# Nanobody recognition of a macrolide ABC transporter ATP-binding protein

A helix-borne phenylalanine, touched by both CDR1 and CDR3 of the starting nanobody, distinguished this site on the macrolide ABC transporter ATP-binding protein from Bacillota. All structures and outcomes came from comparing predicted complexes, and none was measured.

Target sequence: MNCIELNGINKHFEVGERKNVLKGISLHINSGEMIAIMGPSGSGKSTLLNILGLLDRPTSGTYYLEEKDTNILKEKERAFTRNKNIGFVFQNFNLINELSALENVKLNLQFYNLYSKRKVDHKEALRRSKEALIAVGLEEHINKRPLQLSGGQQQRVAIARAIVNNPAFILADEPTGALDSSTTEEIMQVFKRLHQQGNTLIIVTHNKEVAKQCDRIIEIKDGEIVTSGKREDGS

Starting nanobody: EVQLVESGGGLVQPGRSLTLSCAASGFTQSFYATGWYRQAPGKQRELVAAIMDNYGDFADSVKGRFTISRDNAKNSIYLQMNSLRPEDTALYYCAAMSWEKLFLYWGQGTQVTVSS

Here is the predicted structure of the unmutated complex.
């Protein structure tokens, strides 16, 4: 089933010299895929990540998420879509230091309740948040705050936060970039387990060893997809 | 540059009411929820009430006793606390959420003490 469809995505910046950062990006991602997006500094991969995450708008082209046109969403609707449909994992975790691991994960359900008439009651939000933390191997640490956790444990909390709303896809921005090699492997095993459970994952990385563990590698250079081995989608 | 300044805290007797206010600045389109958290000594910080447009959520312990409102013209957020109980004693923080970065911005807090 189609999860993400980008058609002719362009992005321009007009401060100083005009810079075309994305140049006609077309990309099709089915549910259940694990995809790497790679490219050197300045390739446009961060700009593409921001567009995929609804953190920025394309200059032109179309982006459908689960067959819904994202271009027509107003800012409130974009915020709801980010909260419900997109599970973010960041290089530096972006956990709230004053909240426990459990409260960091539960926050996504609390925000869901602010956007929706069909609320998740607080007992159910607690249950789902605990289940997400168990799924990433943190059952014994749910009441610890981020500064009481290792970097790998913090990233596991961030992954639990990303999955708690059952998103359309997980979008990970250099998710192992702040981790040593042994911890990187541990986090990649968490992602592989989630993928085996049917989750869709998009990992933006410069790490070739991480990218090799994905189903597809999408390489971007100078604002264009330059994928050798571009796949036809099985429709 | 989001700045949140709480006021209205103090010492009150059980059963009385208190209104907290929060002056907010630096709000942009990227902030989608505002509200109040509280932290009692030795406890974890917890959500009290939050609001976005026409949707609000409340902690179970305050439902029916607290209300939340936002005045967008004044960039102000209010927490009306009725039927106060000793267990409502806490430092109350105004909060604003930036979803792009998954940040909560906090004020410095205002102390509410409910004691006879």

Residues were numbered sequentially along each chain, without an antibody scheme. Replacements were made on the working design, the best obtained up to that point.

## The tips of CDR2 and CDR3

Y55D/E100V outperformed the starting nanobody in silico and became the working design. In CDR2, Tyr55 had lain against target Leu114, Tyr115, Ser116 and Lys117, whereas Asp55 had no persistent partner. In CDR3, Val100 only grazed target Leu55, against which Glu100 had rested. These diminished contacts did not explain the gain.

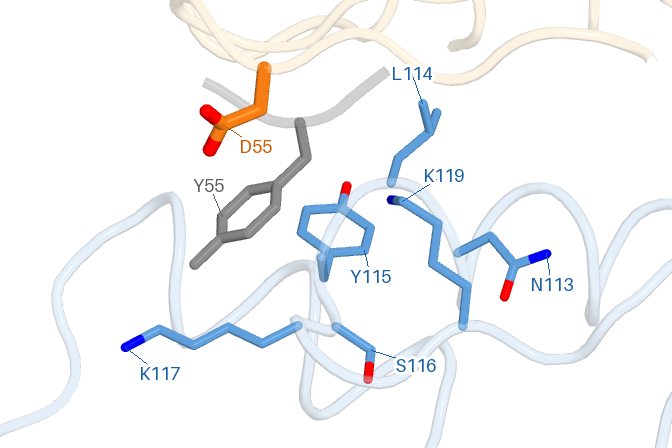
Y55D beside target Leu114, Tyr115, Ser116 and Lys117, with the old side chain gray, the new one orange and target residues blue. Here and below, any dashes link polar atoms that lie close in one sampled model; the description keeps to bonds found in a majority of the models.

W99E outperformed the working design in silico and was retained. Binder Trp99 had contacted target Ala79 and Phe111 and hydrogen-bonded to Tyr115. Glu99 gave up Tyr115 but kept the other partners and formed a salt bridge with target Arg82. Pairing with that charge plausibly suited the site better than aromatic bulk.

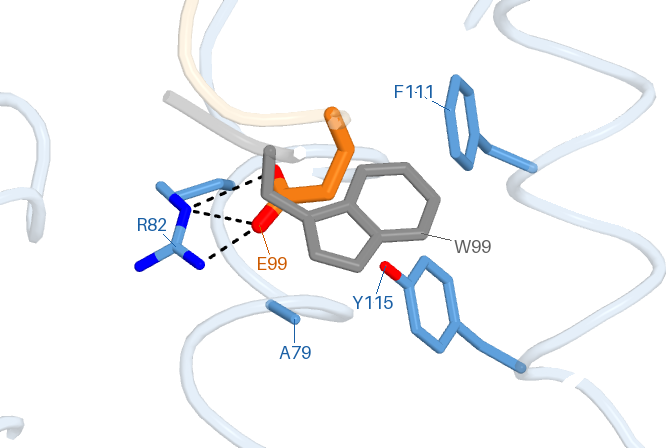
W99E among target Ala79, Arg82, Phe111 and Tyr115.

## The flanks of CDR2

M52K/D57Y underperformed severely in silico and was discarded. Binder Lys52 met target Leu114 and Tyr115, as methionine had. Binder Tyr57 exchanged the aspartate's hydrogen bond to target Asn113 for one to His122, and framework Tyr37 lost its bond to target Gln110. Neither replacement could be blamed separately.

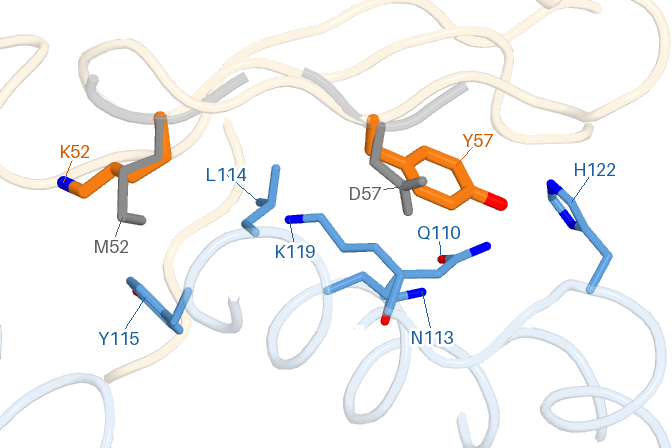
M52K/D57Y with target Gln110, Asn113, Leu114, Tyr115 and His122.

## Along CDR3

With S98Y/L102Q, performance in silico was essentially unchanged, and the working design stood. Binder Ser98 had skimmed target Phe111, while Tyr98 found no lasting contact. Binder Gln102 stayed against target Arg161, like the leucine, and added hydrogen bonds to it and Asn108. The cost of removing water from the amide may have offset those bonds.

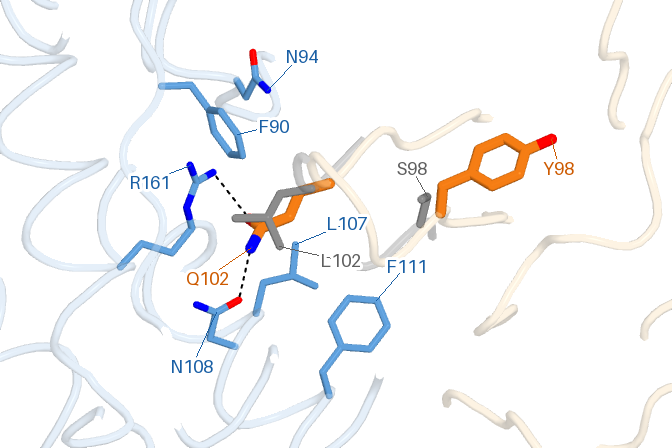
S98Y/L102Q with target Asn108, Phe111 and Arg161.

The D55S/V100S/K101A/F103P design underperformed in silico and was set aside. In CDR2, Ser55 gained a hydrogen bond to the backbone of target Leu114, but CDR3 loosened. Its Lys101 had leaned on target Phe90 and bonded through its backbone to target Asn94, and alanine preserved neither interaction. Binder Ser100 scarcely reached target Leu55, and Pro103 lost the phenylalanine's faint contacts. Poorer loop packing probably outweighed the new bond.

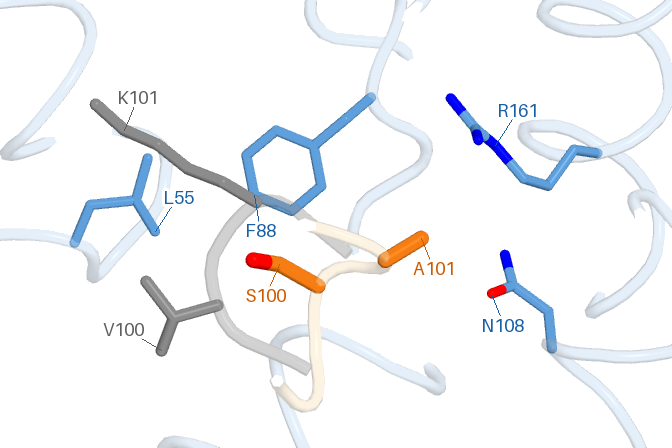
K101A/V100S near target Leu55, Phe88, Asn108 and Arg161, with the old binder laid onto the new pose.

## CDR2 opposite target Lys76, together with CDR3

D53I/S98I greatly underperformed in silico and was rejected. Binder Asp53 had formed a salt bridge with target Lys76, which isoleucine could not supply, while Ser98 had made little contact. The nanobody could not be placed reliably, leaving the new contacts unknown.

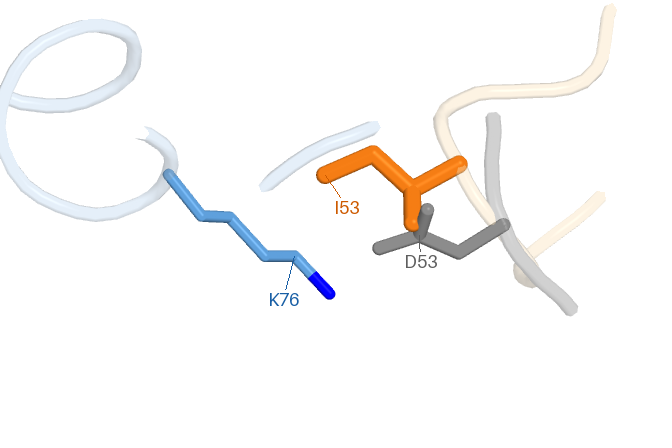
D53I opposite target Lys76, with the variant laid onto the earlier pose.

D53L/G56Y/S98Y/V100P also underperformed by a wide margin in silico and was dropped. No dependable binding geometry emerged. Besides removing the charge facing target Lys76, the design replaced a flexible glycine near target Lys119 and put proline where valine had met target Leu55. Either change might have distorted a loop.

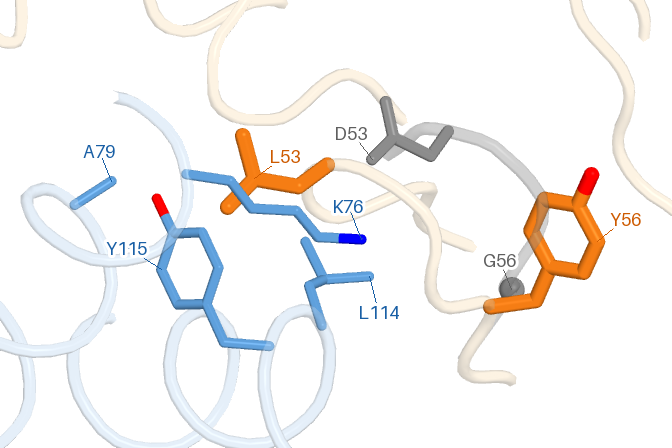
D53L/G56Y superposed on the earlier pose, with target Lys76, Ala79, Leu114 and Tyr115.

In silico, D53A/E99Y fell far below the working design and was not kept. It removed the binder carboxylates that had paired with target Lys76 and Arg82. Lost charge complementarity was a reasonable explanation, although the predicted placement was too uncertain to confirm it.

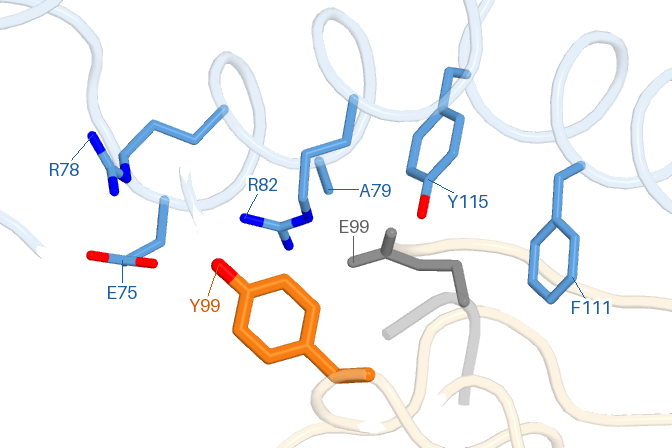
E99Y superposed on the earlier pose, with target Ala79, Arg82, Phe111 and Tyr115.

## The surface around target Phe111

M97I/S98D/L102K/L104A outperformed the working design in silico, and all four CDR3 replacements were carried forward. Binder Ile97 kept methionine's contact with target Phe111 and added Ile96, while binder Asp98 and Ala104 preserved their predecessors' contacts. Binder Lys102 reached beyond target Arg161, the leucine's partner, to touch Leu107 and Phe111 and hydrogen-bond to Asn108. Its long aliphatic stem and polar tip may have compensated for the arginine's nearby like charge, but no replacement was isolated.

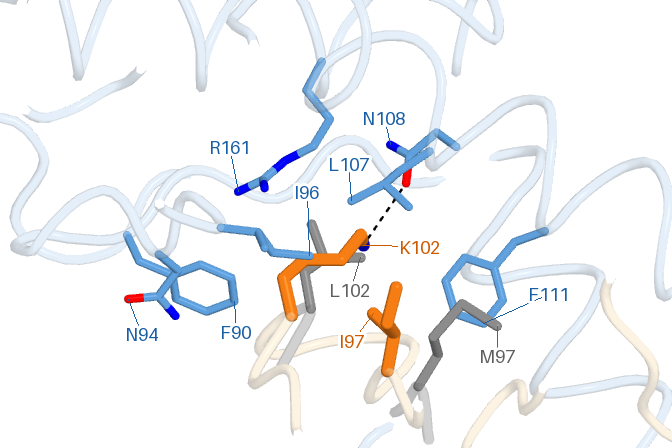
L102K/M97I among target Ile96, Leu107, Asn108, Phe111 and Arg161.

A33V/M52K outperformed its parent in silico and became the working design. In CDR1, Val33 extended alanine's contact with target Phe111 to Leu114, plausibly filling the hydrophobic surface better. Binder Lys52 held target Leu114 and Tyr115 but lost the contact methionine had acquired with Phe111. Binder Asp53 also lost its salt bridge to target Lys76, though it stayed alongside. That bridge thus appeared dispensable here, and Lys52 was not harmful in every setting.

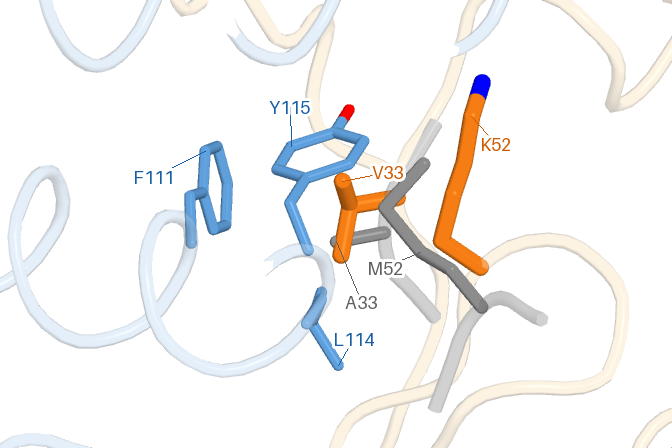
A33V/M52K against target Phe111, Leu114 and Tyr115.

I97F/K102Y roughly matched the working design in silico and was not adopted. Binder Phe97 had the same partners as isoleucine. Binder Tyr102 kept the hydrogen bond to target Asn108 and traded Leu107 for Phe90 and Asn94. The rings were apparently accommodated without net benefit.

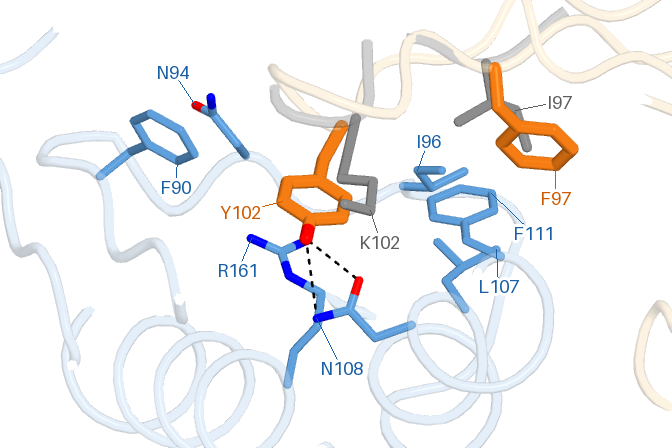
I97F/K102Y among target Phe90, Asn94, Ile96, Leu107, Asn108 and Phe111.

K52M/E99Y underperformed sharply in silico and was discarded. Binder Met52 retained lysine's partners. Binder Tyr99 stayed on target Phe111, touched Ala79 and hydrogen-bonded to Arg82 in place of Tyr115, while neighbouring CDR3 residues lost target Phe88 and Phe90. Together with W99E, this suggested that position 99 favoured an acid over a ring, although the reversion at 52 may have contributed.

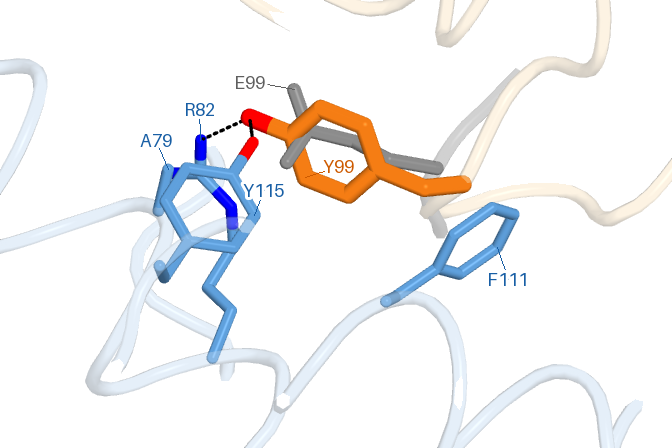
E99Y with target Ala79, Arg82, Phe111 and Tyr115.

The V33Y/I51F/D53Q/A104L design heavily underperformed in silico and was abandoned. The nanobody shifted, and its Tyr33 and Phe51 had no stable partners. Binder Gln53 left target Lys76, and framework contacts with target Leu99 and Asn143 were lost, although binder Leu104 still met target Ile96. Tyrosine may have been too large for valine's place against target Phe111 and Leu114.

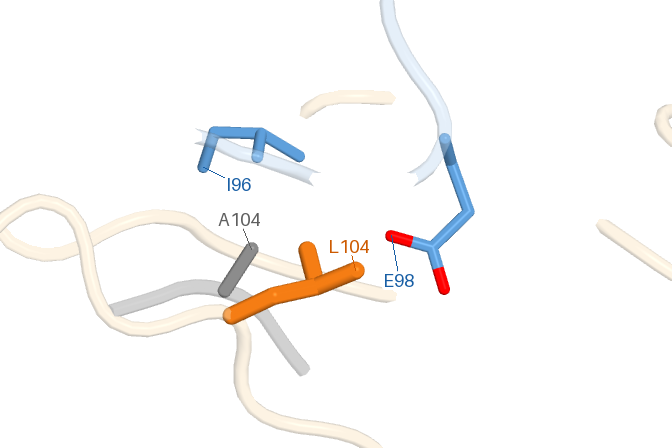
A104L beside target Ile96 and Glu98.

## CDR2 along target Asn113 to Tyr115

D55L/D57Y performed about level with the working design in silico and was not retained. Binder Leu55 settled against target Lys76, Leu114 and Tyr115, where aspartate had made only glancing contact. Binder Tyr57 hydrogen-bonded to target Gln110 instead of Asn113, while binder Ala50 lost target Leu114. The larger side chains brought no net advantage, but Tyr57 was tolerated in this setting.

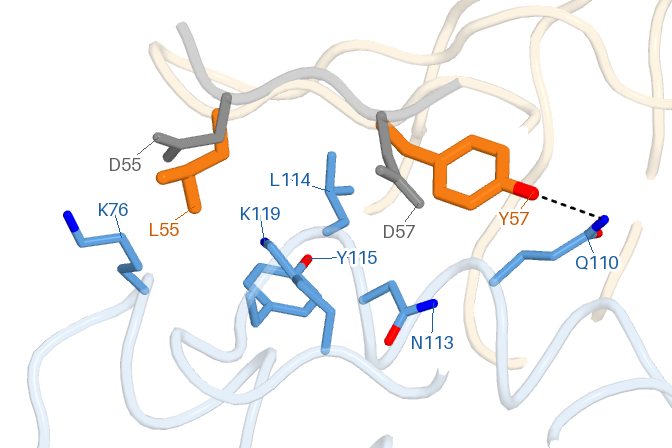
D55L/D57Y with target Lys76, Gln110, Asn113, Leu114 and Tyr115.

## The whole interface

The best design combined A33V/M52K/Y55D/M97I/S98D/W99E/E100V/L102K/L104A. It far outperformed the starting nanobody in silico, and its interface was predicted with confidence.

Final sequence: EVQLVESGGGLVQPGRSLTLSCAASGFTQSFYVTGWYRQAPGKQRELVAAIKDNDGDFADSVKGRFTISRDNAKNSIYLQMNSLRPEDTALYYCAAIDEVKKFAYWGQGTQVTVSS

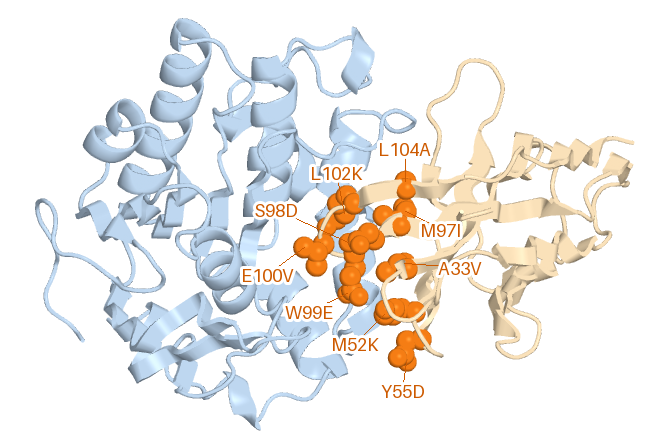
The final complex, with the target pale blue, the binder pale orange and side chains that differ from the start as orange spheres.

The predictions favoured surrounding target Phe111 with a compact hydrophobic residue at binder position 33, isoleucine or phenylalanine at 97, and glutamate at 99, the only replacement tested alone. At 102 they accepted lysine or tyrosine, both able to pack while hydrogen-bonding to target Asn108. Binder Val100 and Lys101 covered target Leu55, Phe88 and Phe90, and a long side chain at binder 52 lay on target Leu114 and Tyr115. Framework Tyr37, Gln44, Arg45 and Trp106 held the target loop from Ile96 to Ser100, whereas extensive contact at binder 55 appeared unnecessary.

The predictions disfavoured designs that replaced binder Asp53, put tyrosine at 33 or a large aromatic at 99, or trimmed the side chains at 100 and 101, although these cautions rested mostly on combined replacements.